# Mutating an antibody Fv against ribonuclease P protein component

The target was the ribonuclease P protein component of a Marinimicrobia bacterium.

Target sequence: MKASKSLYFRDLSFKYSKSSRPEMGLIVSKKYGNAVQRNLFKRRCRSIFKSIIVDRAIGCALVVRPKKRGVTYISIKESFNSIYDKLSN

Starting Fv, with VH and VL each numbered sequentially: VH: QVQLQQSGAEVKKPGSSVKVSCKASGGSSDFYPISWVRQAPGQGLEWMGGIFLIDGTTNYAQKFQGRVTITADESTSTAYMELSSLRSEDTAVYYCAQGNLFNWALDYWGKGTLVTVSS VL: SYVLTQPPSASGTPGQRVAISCSGSNSNSDATPIHWYQQLPGAAPKLLIYSYTKRASGVPDRFSGSNSGTSASLAISRLQSEDEADYYCAAWDDADLTHVFGGGTKVTVL

Here is the predicted structure of the unmutated complex.
Amino acid sequence: MKASKSLYFRDLSFKYSKSSRPEMGLIVSKKYGNAVQRNLFKRRCRSIFKSIIVDRAIGCALVVRPKKRGVTYISIKESFNSIYDKLSN
Amino acid sequence: QVQLQQSGAEVKKPGSSVKVSCKASGGSSDFYPISWVRQAPGQGLEWMGGIFLIDGTTNYAQKFQGRVTITADESTSTAYMELSSLRSEDTAVYYCAQGNLFNWALDYWGKGTLVTVSS
Amino acid sequence: SYVLTQPPSASGTPGQRVAISCSGSNSNSDATPIHWYQQLPGAAPKLLIYSYTKRASGVPDRFSGSNSGTSASLAISRLQSEDEADYYCAAWDDADLTHVFGGGTKVTVL
């Protein structure tokens, strides 16, 4: 029962733990936006997670929450790049 | 790998409350959420609510909103489900189950806690 | 709101193939793919199939899952007496942050 870590970036909150396989949970409440807006955010996170974490075989489990409405694709990508740098070092 | 150990059976009177515990052990068990699922005799599975251990966030099924409280003690890796204002129809086996965050399947289940509500 | 519907029962003789359907009340784009749980008499449920088609660890390959769109099917080939159990389909509703179970299907081996 172990150590999970919290990492906070401008627009996203991450919690993470070591894992033998890359996994991600997305927690996007209805306060973020309507169904279209929530699904767009989720699809972008999944795509970016695949390219930055999964395809690079980083062994982690993540919980990701948006900290505000209207989080942009670029902000998501920059946040995941920062997570990658933190986890790969 | 993960084991979920639940507290023992309870007999309760109508109007009282019950608090069932679920201690997780093995692996990274503190990271993943715990759900509570009950099953009345001869009936199907009924999700009551859950807690995301990582940050303490809870969600409850509408049917139980106001009567169920789910909490966790991170230091002991234990989740609790408290059901108040018990009625005879609350007689059921109460399971805890640990889900993952990626496909949300309930990977591990406790053995269940029988709660009997009778006068 | 999101509801999963299963037949209440299914049956077969040893060696047959039995299939159980599970359909959503639909168009819930926030629901996960369907998972299946087996509950043997007197036991806790256990994960059998996840994400429509993937077998959980230790599950024999005579259990298989499939889907057509968001409708799912669990098939048990080479039916054995120990397969007599209740089977539940389930999904996570990502909009309401809730788990949803079907009503269950009792499989009887004749």
């Amino acid at each position: 029962m172990k150590a999970s870590k919290s990492l906070y970036f401008r627009d996203l909150s991450f919690k993470y733990s070591k894992s033998s396989r890359p996994e991600m949970g997305l927690i996007v409440s209805k306060k973020y936006g309507n169904a279209v807006q929530r699904n767009l955010f989720k699809r972008r996170c999944r795509s970016i997670f695949k390219s930055i974490i999964v395809d690079r075989a980083i062994g982690c489990a993540l919980v990701v929450r948006p900290k505000k409405r209207g989080v942009t694709y670029i902000s998501i990508k920059e946040s995941f790049n920062s997570i990658y740098d933190k986890l790969s070092n | 790998q993960v084991q979920l150990q639940q507290s023992g059976a309870e007999v309760k009177k109508p109007g009282s409350s019950v608090k069932v515990s679920c201690k997780a052990s093995g692996g990274s068990s503190d990271f993943y959420p715990i759900s509570w699922v009950r099953q009345a005799p001869g009936q199907g599975l009924e999700w009551m609510g859950g807690i995301f251990l990582i940050d303490g966030t809870t969600n409850y099924a509408q049917k139980f909103q106001g009567r169920v409280t789910i909490t966790a003690d991170e230091s002991t890796s234990t989740a609790y489900m408290e059901l108040s204002s018990l009625r005879s129809e609350d007689t059921a086996v109460y399971y805890c189950a640990q889900g993952n965050l990626f496909n949300w399947a309930l990977d591990y289940w406790g053995k269940g806690t029988l709660v009997t509500v009778s006068s | 709101s999101y509801v999963l519907t299963q037949p209440p029962s299914a049956s077969g003789t040893p060696g047959q193939r039995v299939a159980i359907s599970c359909s959503g009340s639909n168009s819930n784009s926030d629901a996960t793919p369907i998972h299946w749980y087996q509950q043997l008499p007197g036991a806790a449920p256990k994960l059998l199939i996840y994400s429509y088609t993937k077998r959980a660890s230790g599950v024999p390959d005579r259990f298989s899952g499939s889907n057509s769109g968001t409708s799912a099917s669990l098939a048990i080939s080479r039916l054995q007496s120990e397969d007599e159990a209740d089977y539940y389909c389930a999904a996570w509703d990502d909009a309401d942050l809730t788990h949803v179970f079907g009503g269950g299907t009792k499989v009887t081996v004749l």

All structures and binding outcomes here were predicted by modelling, and none was measured.

## VH F52D

When VH F52D was introduced, the predicted verdict for binding was impairment. The parent's F52, in CDR-H2, rested against target I27, whereas the mutant could not be placed reliably. A charged aspartate was probably a poor partner for that hydrophobic side chain.

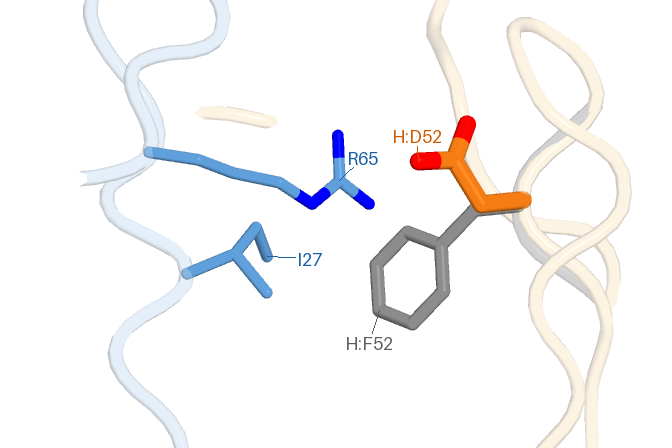
VH F52D laid onto the parent's pose near target I27 and R65, with the old side chain gray, the new one orange and target residues blue. Here and below, any dashes link polar atoms that lie close in one sampled model; the text follows the consensus of the predictions, so the two can differ.

## VH D55K

As for VH D55K, predicted binding suffered. In CDR-H2, D55 had lain against target K15 and formed a salt bridge with target R65. The mutant's pose was uncertain, but reversing the charge plausibly turned attraction into repulsion.

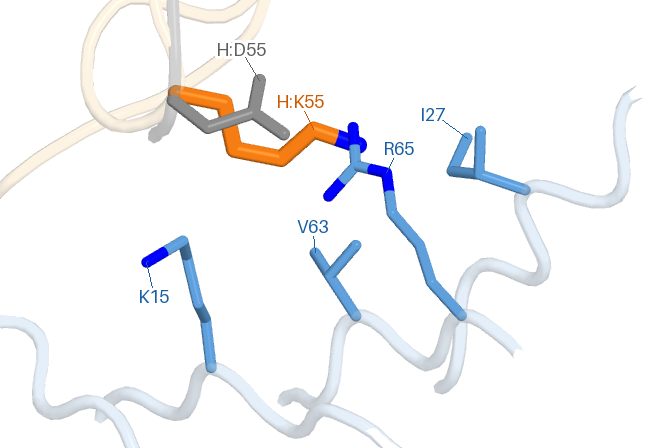
VH D55K laid onto the parent's pose, with target K15, I27, V63 and R65.

## VH F102L and VL D94S

With VH F102L and VL D94S present, modelled binding appeared unaffected. In CDR-H3, leucine kept phenylalanine's contact with target E23. In CDR-L3, serine replaced a salt bridge to target K42 with a hydrogen bond, and VL A95 settled against target K30. These substitute contacts apparently sufficed, but the parent was retained.

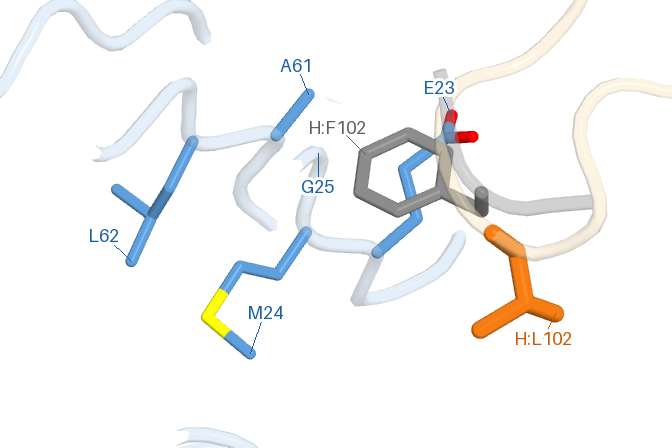
VH F102L beside target E23, M24 and A61.

## VL A95N

The predicted affinity class for VL A95N was unaltered. Alanine had only grazed target K30 and R38, while asparagine hydrogen-bonded to R38. VL D94 gained a backbone hydrogen bond to target K42, but VL D30 lost its salt bridge to R38. The changes may have cancelled out, and the parent stayed.

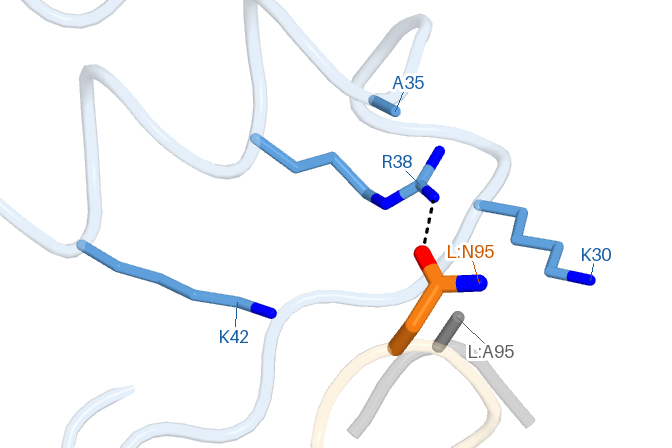
VL A95N with target K30, A35, R38 and K42.

## VH Y32G and VH T57H

Introducing VH Y32G and VH T57H impaired predicted binding. Y32 in CDR-H1 had hydrogen-bonded to target E23, and T57 in CDR-H2 had just brushed target R65. Glycine may have loosened its loop, but with paired mutations and no dependable pose, neither could be singled out.

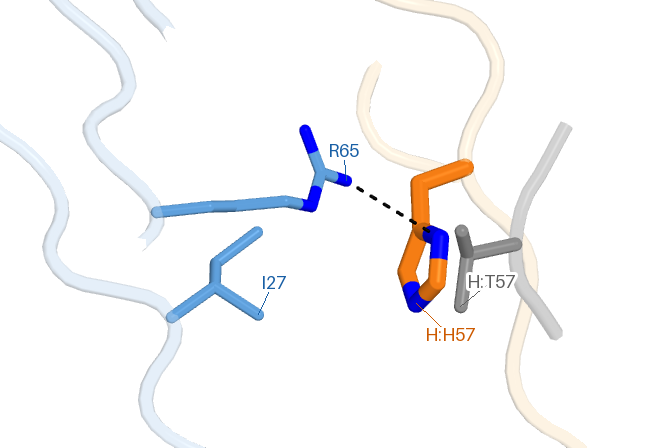
VH T57H near target I27 and R65.

## VH F31Q

In the case of VH F31Q, computed binding suffered. F31 in CDR-H1 had nestled among target S4, K15, Y16, S17, A61, L62 and V63. No convincing complex emerged for the mutant, suggesting that polar glutamine could not replace a large hydrophobic side chain against these strands.

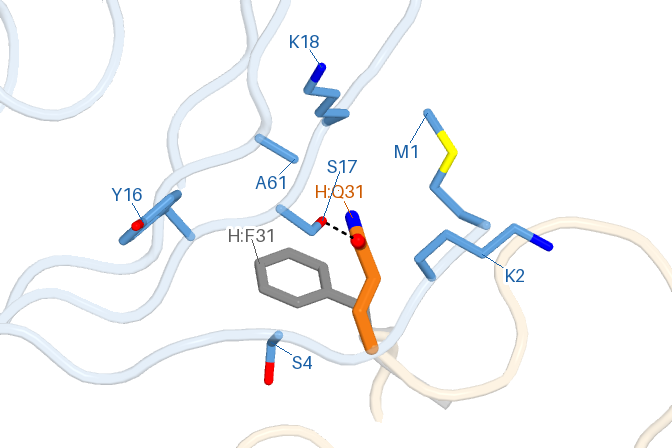
VH F31Q with target S4, Y16, S17 and A61.

## VH Y32K

In the presence of VH Y32K, modelled binding appeared diminished. Lysine might in principle have paired with target E23, tyrosine's hydrogen-bond partner, yet the model found no trustworthy pose. Since the glycine-containing mutant also fared poorly, the ring itself may have supported the loop.

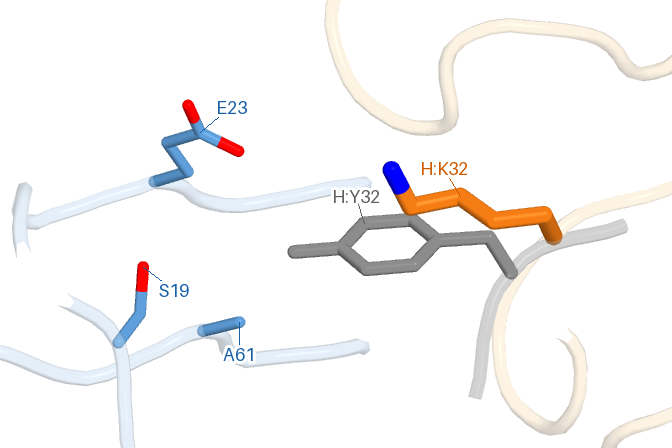
VH Y32K near target S19, E23 and A61.

## VL D94Y

Predicted affinity for VL D94Y was compromised. Tyrosine removed the charge that had paired with target K42, and the pose became uncertain. Serine had been tolerated here alongside VH F102L, so bulk seemed a likelier cause than loss of charge alone.

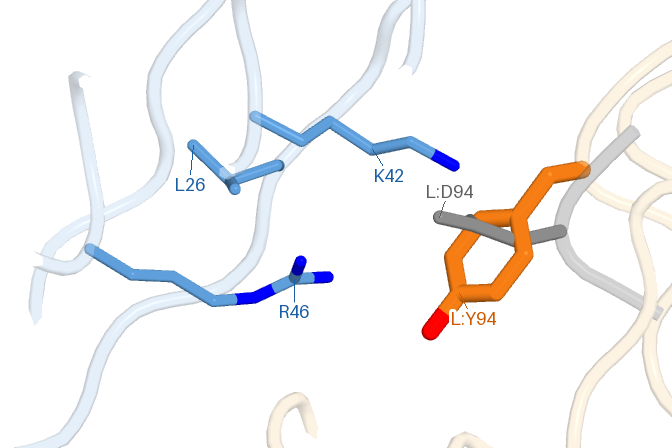
VL D94Y with target L26, K42 and R46.

## VH I54F and VL N28D

When VH I54F and VL N28D were introduced, the predicted verdict was improvement. F54 in CDR-H2 touched target K15 and V63, as isoleucine had, while VH W104 lost contact with target I27. VL position 28, in CDR-L1, had no persistent partner before or after. A broader ring or extra negative charge near a basic target could have helped, but their effects were not separated. This mutant became the parent.

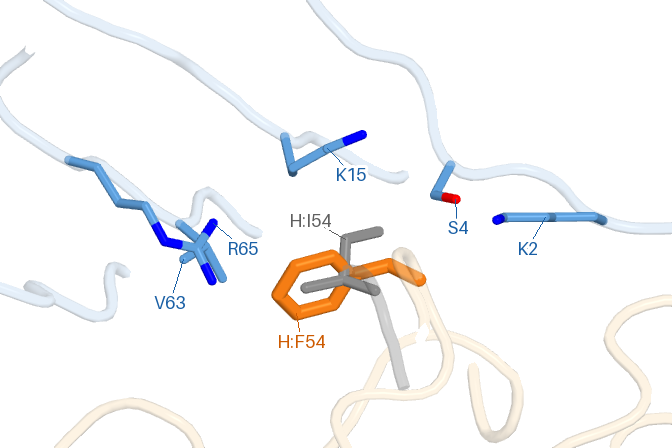
VH I54F with target K15, V63 and R65.

## VH P33D

As for VH P33D, predicted binding improved greatly. Neither proline nor aspartate at this CDR-H1 position held a steady target contact. Elsewhere, VH D30 gained a hydrogen bond to target S4, VH F54 reached target I27, and VH F102 reached target M24. VH F31 left target S17, and both VH Y32 and the VH L101 backbone lost hydrogen bonds to target E23.

The benefit was presumably indirect, perhaps from a loop freed of proline's constraint or from longer-range attraction to the basic target. The mutation was carried forward.

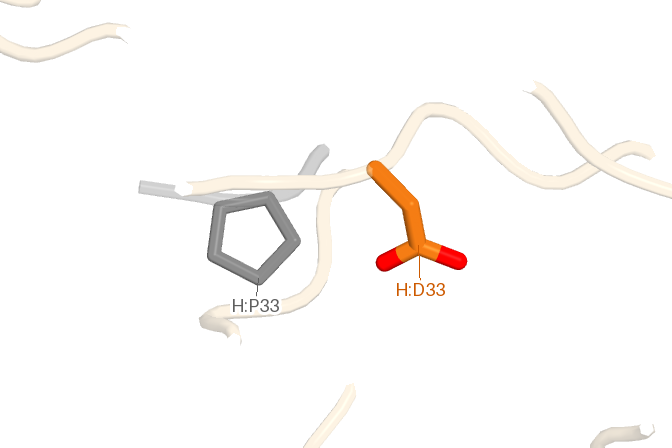
VH P33D, with no target residue close enough to be drawn.

## VH F52I

With VH F52I present, modelled binding appeared unaffected. Isoleucine only skimmed target I27, which VH F54 also released. Meanwhile, VH D30 leaned on target S4, and target R65 and R38 gained a hydrogen bond from VH T57 and a salt bridge from VL D30, respectively. Unlike aspartate, a smaller hydrophobic residue seemed acceptable, though the parent kept F52.

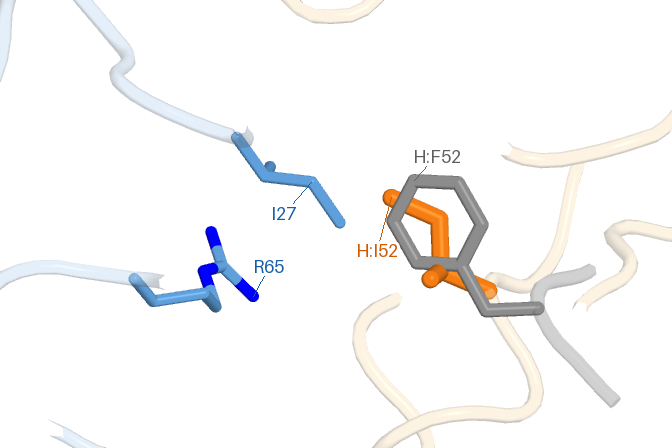
VH F52I near target I27 and R65.

## VL L97F

The predicted affinity class for VL L97F was compromised. Leucine in CDR-L3 had touched target S29, and phenylalanine extended to target I27 and V28 as well. However, VH W104 and VL D94 both lost I27, and D94 lost its hydrogen bond to the V28 backbone. The ring apparently crowded out more useful contacts.

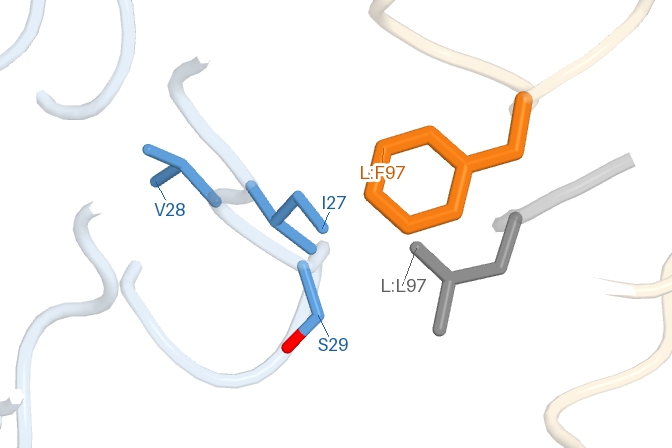
VL L97F with target I27, V28 and S29.

## VH W104V and VL S29Q

Introducing VH W104V and VL S29Q severely impaired predicted binding. W104 in CDR-H3 had met target I27 in the current parent, and S29 in CDR-L1 had grazed target R38. Neither replacement made a lasting contact. VL L97 gained I27, but VL D94 lost its hold on target I27 and V28, backbone hydrogen bond included. A gap left by valine was a plausible cause, though that mutation was not isolated.

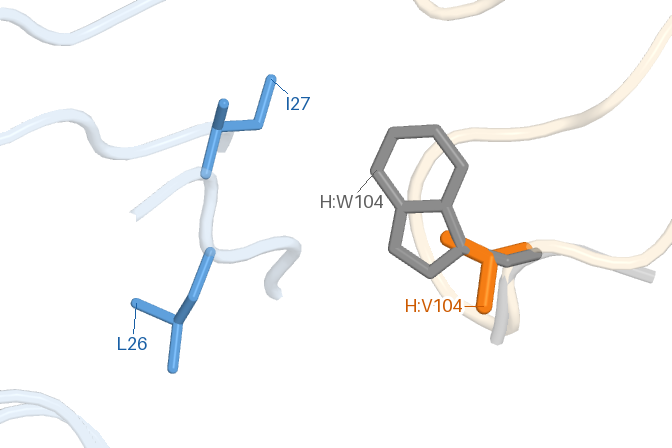
VH W104V near target L26 and I27.

## VL S29E

In the case of VL S29E, computed binding was essentially unaffected. Serine's marginal contact with target R38 disappeared without glutamate forming a salt bridge, while VH D30 settled against target S4. This position seemed peripheral, which hinted that valine had caused the preceding loss. The parent was retained.

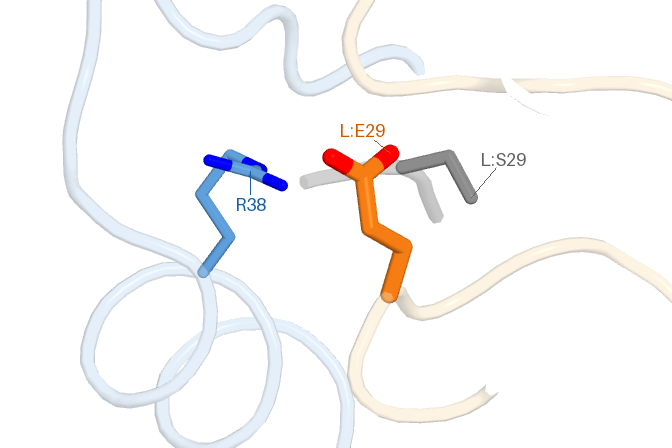
VL S29E near target R38.

## VH F102E

In the presence of VH F102E, modelled binding appeared diminished. Phenylalanine had covered target E23, M24 and A61. Glutamate gained a salt bridge to target R21 but kept only E23, a like charge. Despite new contacts elsewhere, VH L101 lost target V63, and VL D94 lost target I27 and its hydrogen bond to target V28. Given the earlier tolerance of leucine, this site seemed to prefer nonpolar side chains.

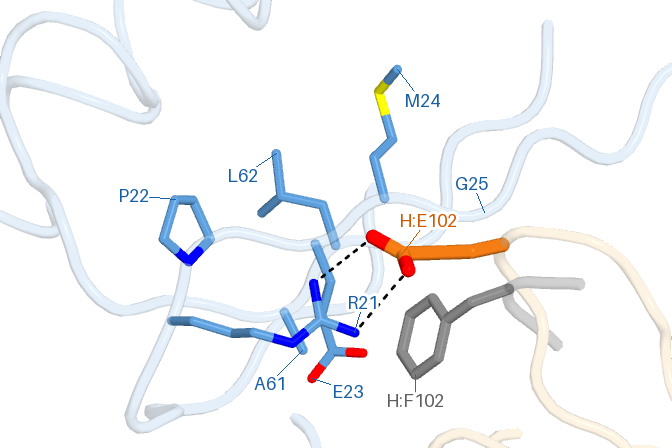
VH F102E with target R21, E23, M24 and A61.

## VH W104F

Predicted affinity for VH W104F was improved. Tryptophan had pressed against target I27, whereas phenylalanine only brushed target L26 and I27. VH D30 gained contact with target S4, and VH F31 with target S17 and L62. The smaller ring may have let CDR-H1 seat better while filling space that valine could not. This mutant became the parent.

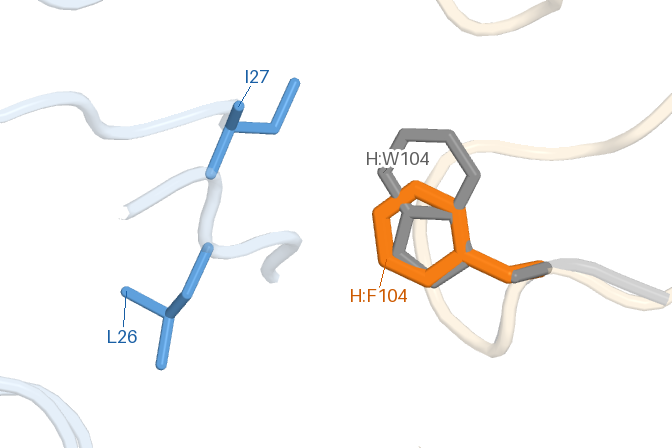
VH W104F beside target L26 and I27.

## VH F31M and VL A95P

When VH F31M and VL A95P were introduced, the predicted verdict was no change. Methionine kept phenylalanine's partners except target S17 and L62. Proline preserved alanine's backbone hydrogen bond with target K30 and added contact with target R38. VH F104 gained target I27 as VH F54 lost it, and VH D30 eased away from target S4. Methionine's hydrophobicity probably let it fit where glutamine had not. The parent was retained.

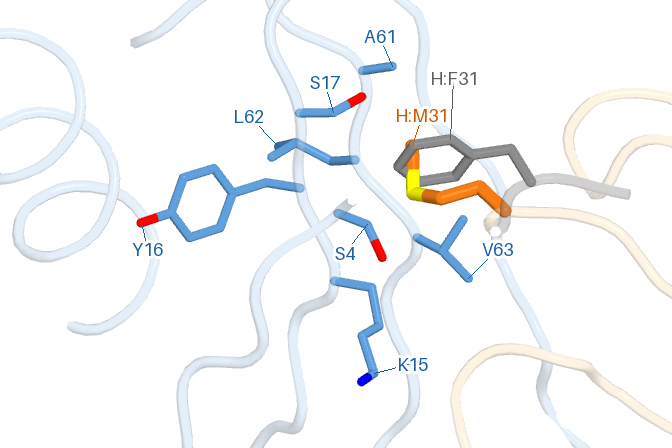
VH F31M with target S4, K15, Y16, A61 and V63.

## The final design and the target's preferences

The best design carried VH P33D, I54F and W104F with VL N28D. It had a confidently modelled interface and was predicted to bind far better than the starting Fv.

Final sequence: VH: QVQLQQSGAEVKKPGSSVKVSCKASGGSSDFYDISWVRQAPGQGLEWMGGIFLFDGTTNYAQKFQGRVTITADESTSTAYMELSSLRSEDTAVYYCAQGNLFNFALDYWGKGTLVTVSS VL: SYVLTQPPSASGTPGQRVAISCSGSNSDSDATPIHWYQQLPGAAPKLLIYSYTKRASGVPDRFSGSNSGTSASLAISRLQSEDEADYYCAAWDDADLTHVFGGGTKVTVL

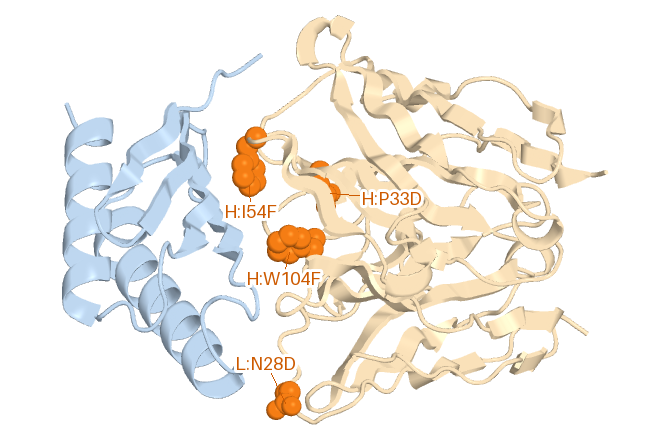
The final complex, with the target pale blue, the Fv pale orange and mutated side chains as orange spheres.

The predictions favored hydrophobic side chains against the target's strands: VH F31 around Y16 and A61–V63, VH F52 and F54 at I27, VH L101 at V63, and VH F102 at M24 and A61. At VH 104 they preferred phenylalanine to tryptophan, and at VH 33 they strongly preferred aspartate to proline despite its lack of direct contact.

Around this core, the modelled interface paired acids with the target's basic residues: VH D30 with K15, VH D55 with R65, VL D30 with R38, VL D94 with K42, and VL D96 with K30.

The predictions argued against polar or charged replacements at VH 31, 52 and 102, lysine at VH 32 or 55, aromatic bulk at VL 94 or 97, and probably a small side chain at VH 104. They favored a new contact only when it cost little elsewhere in the interface.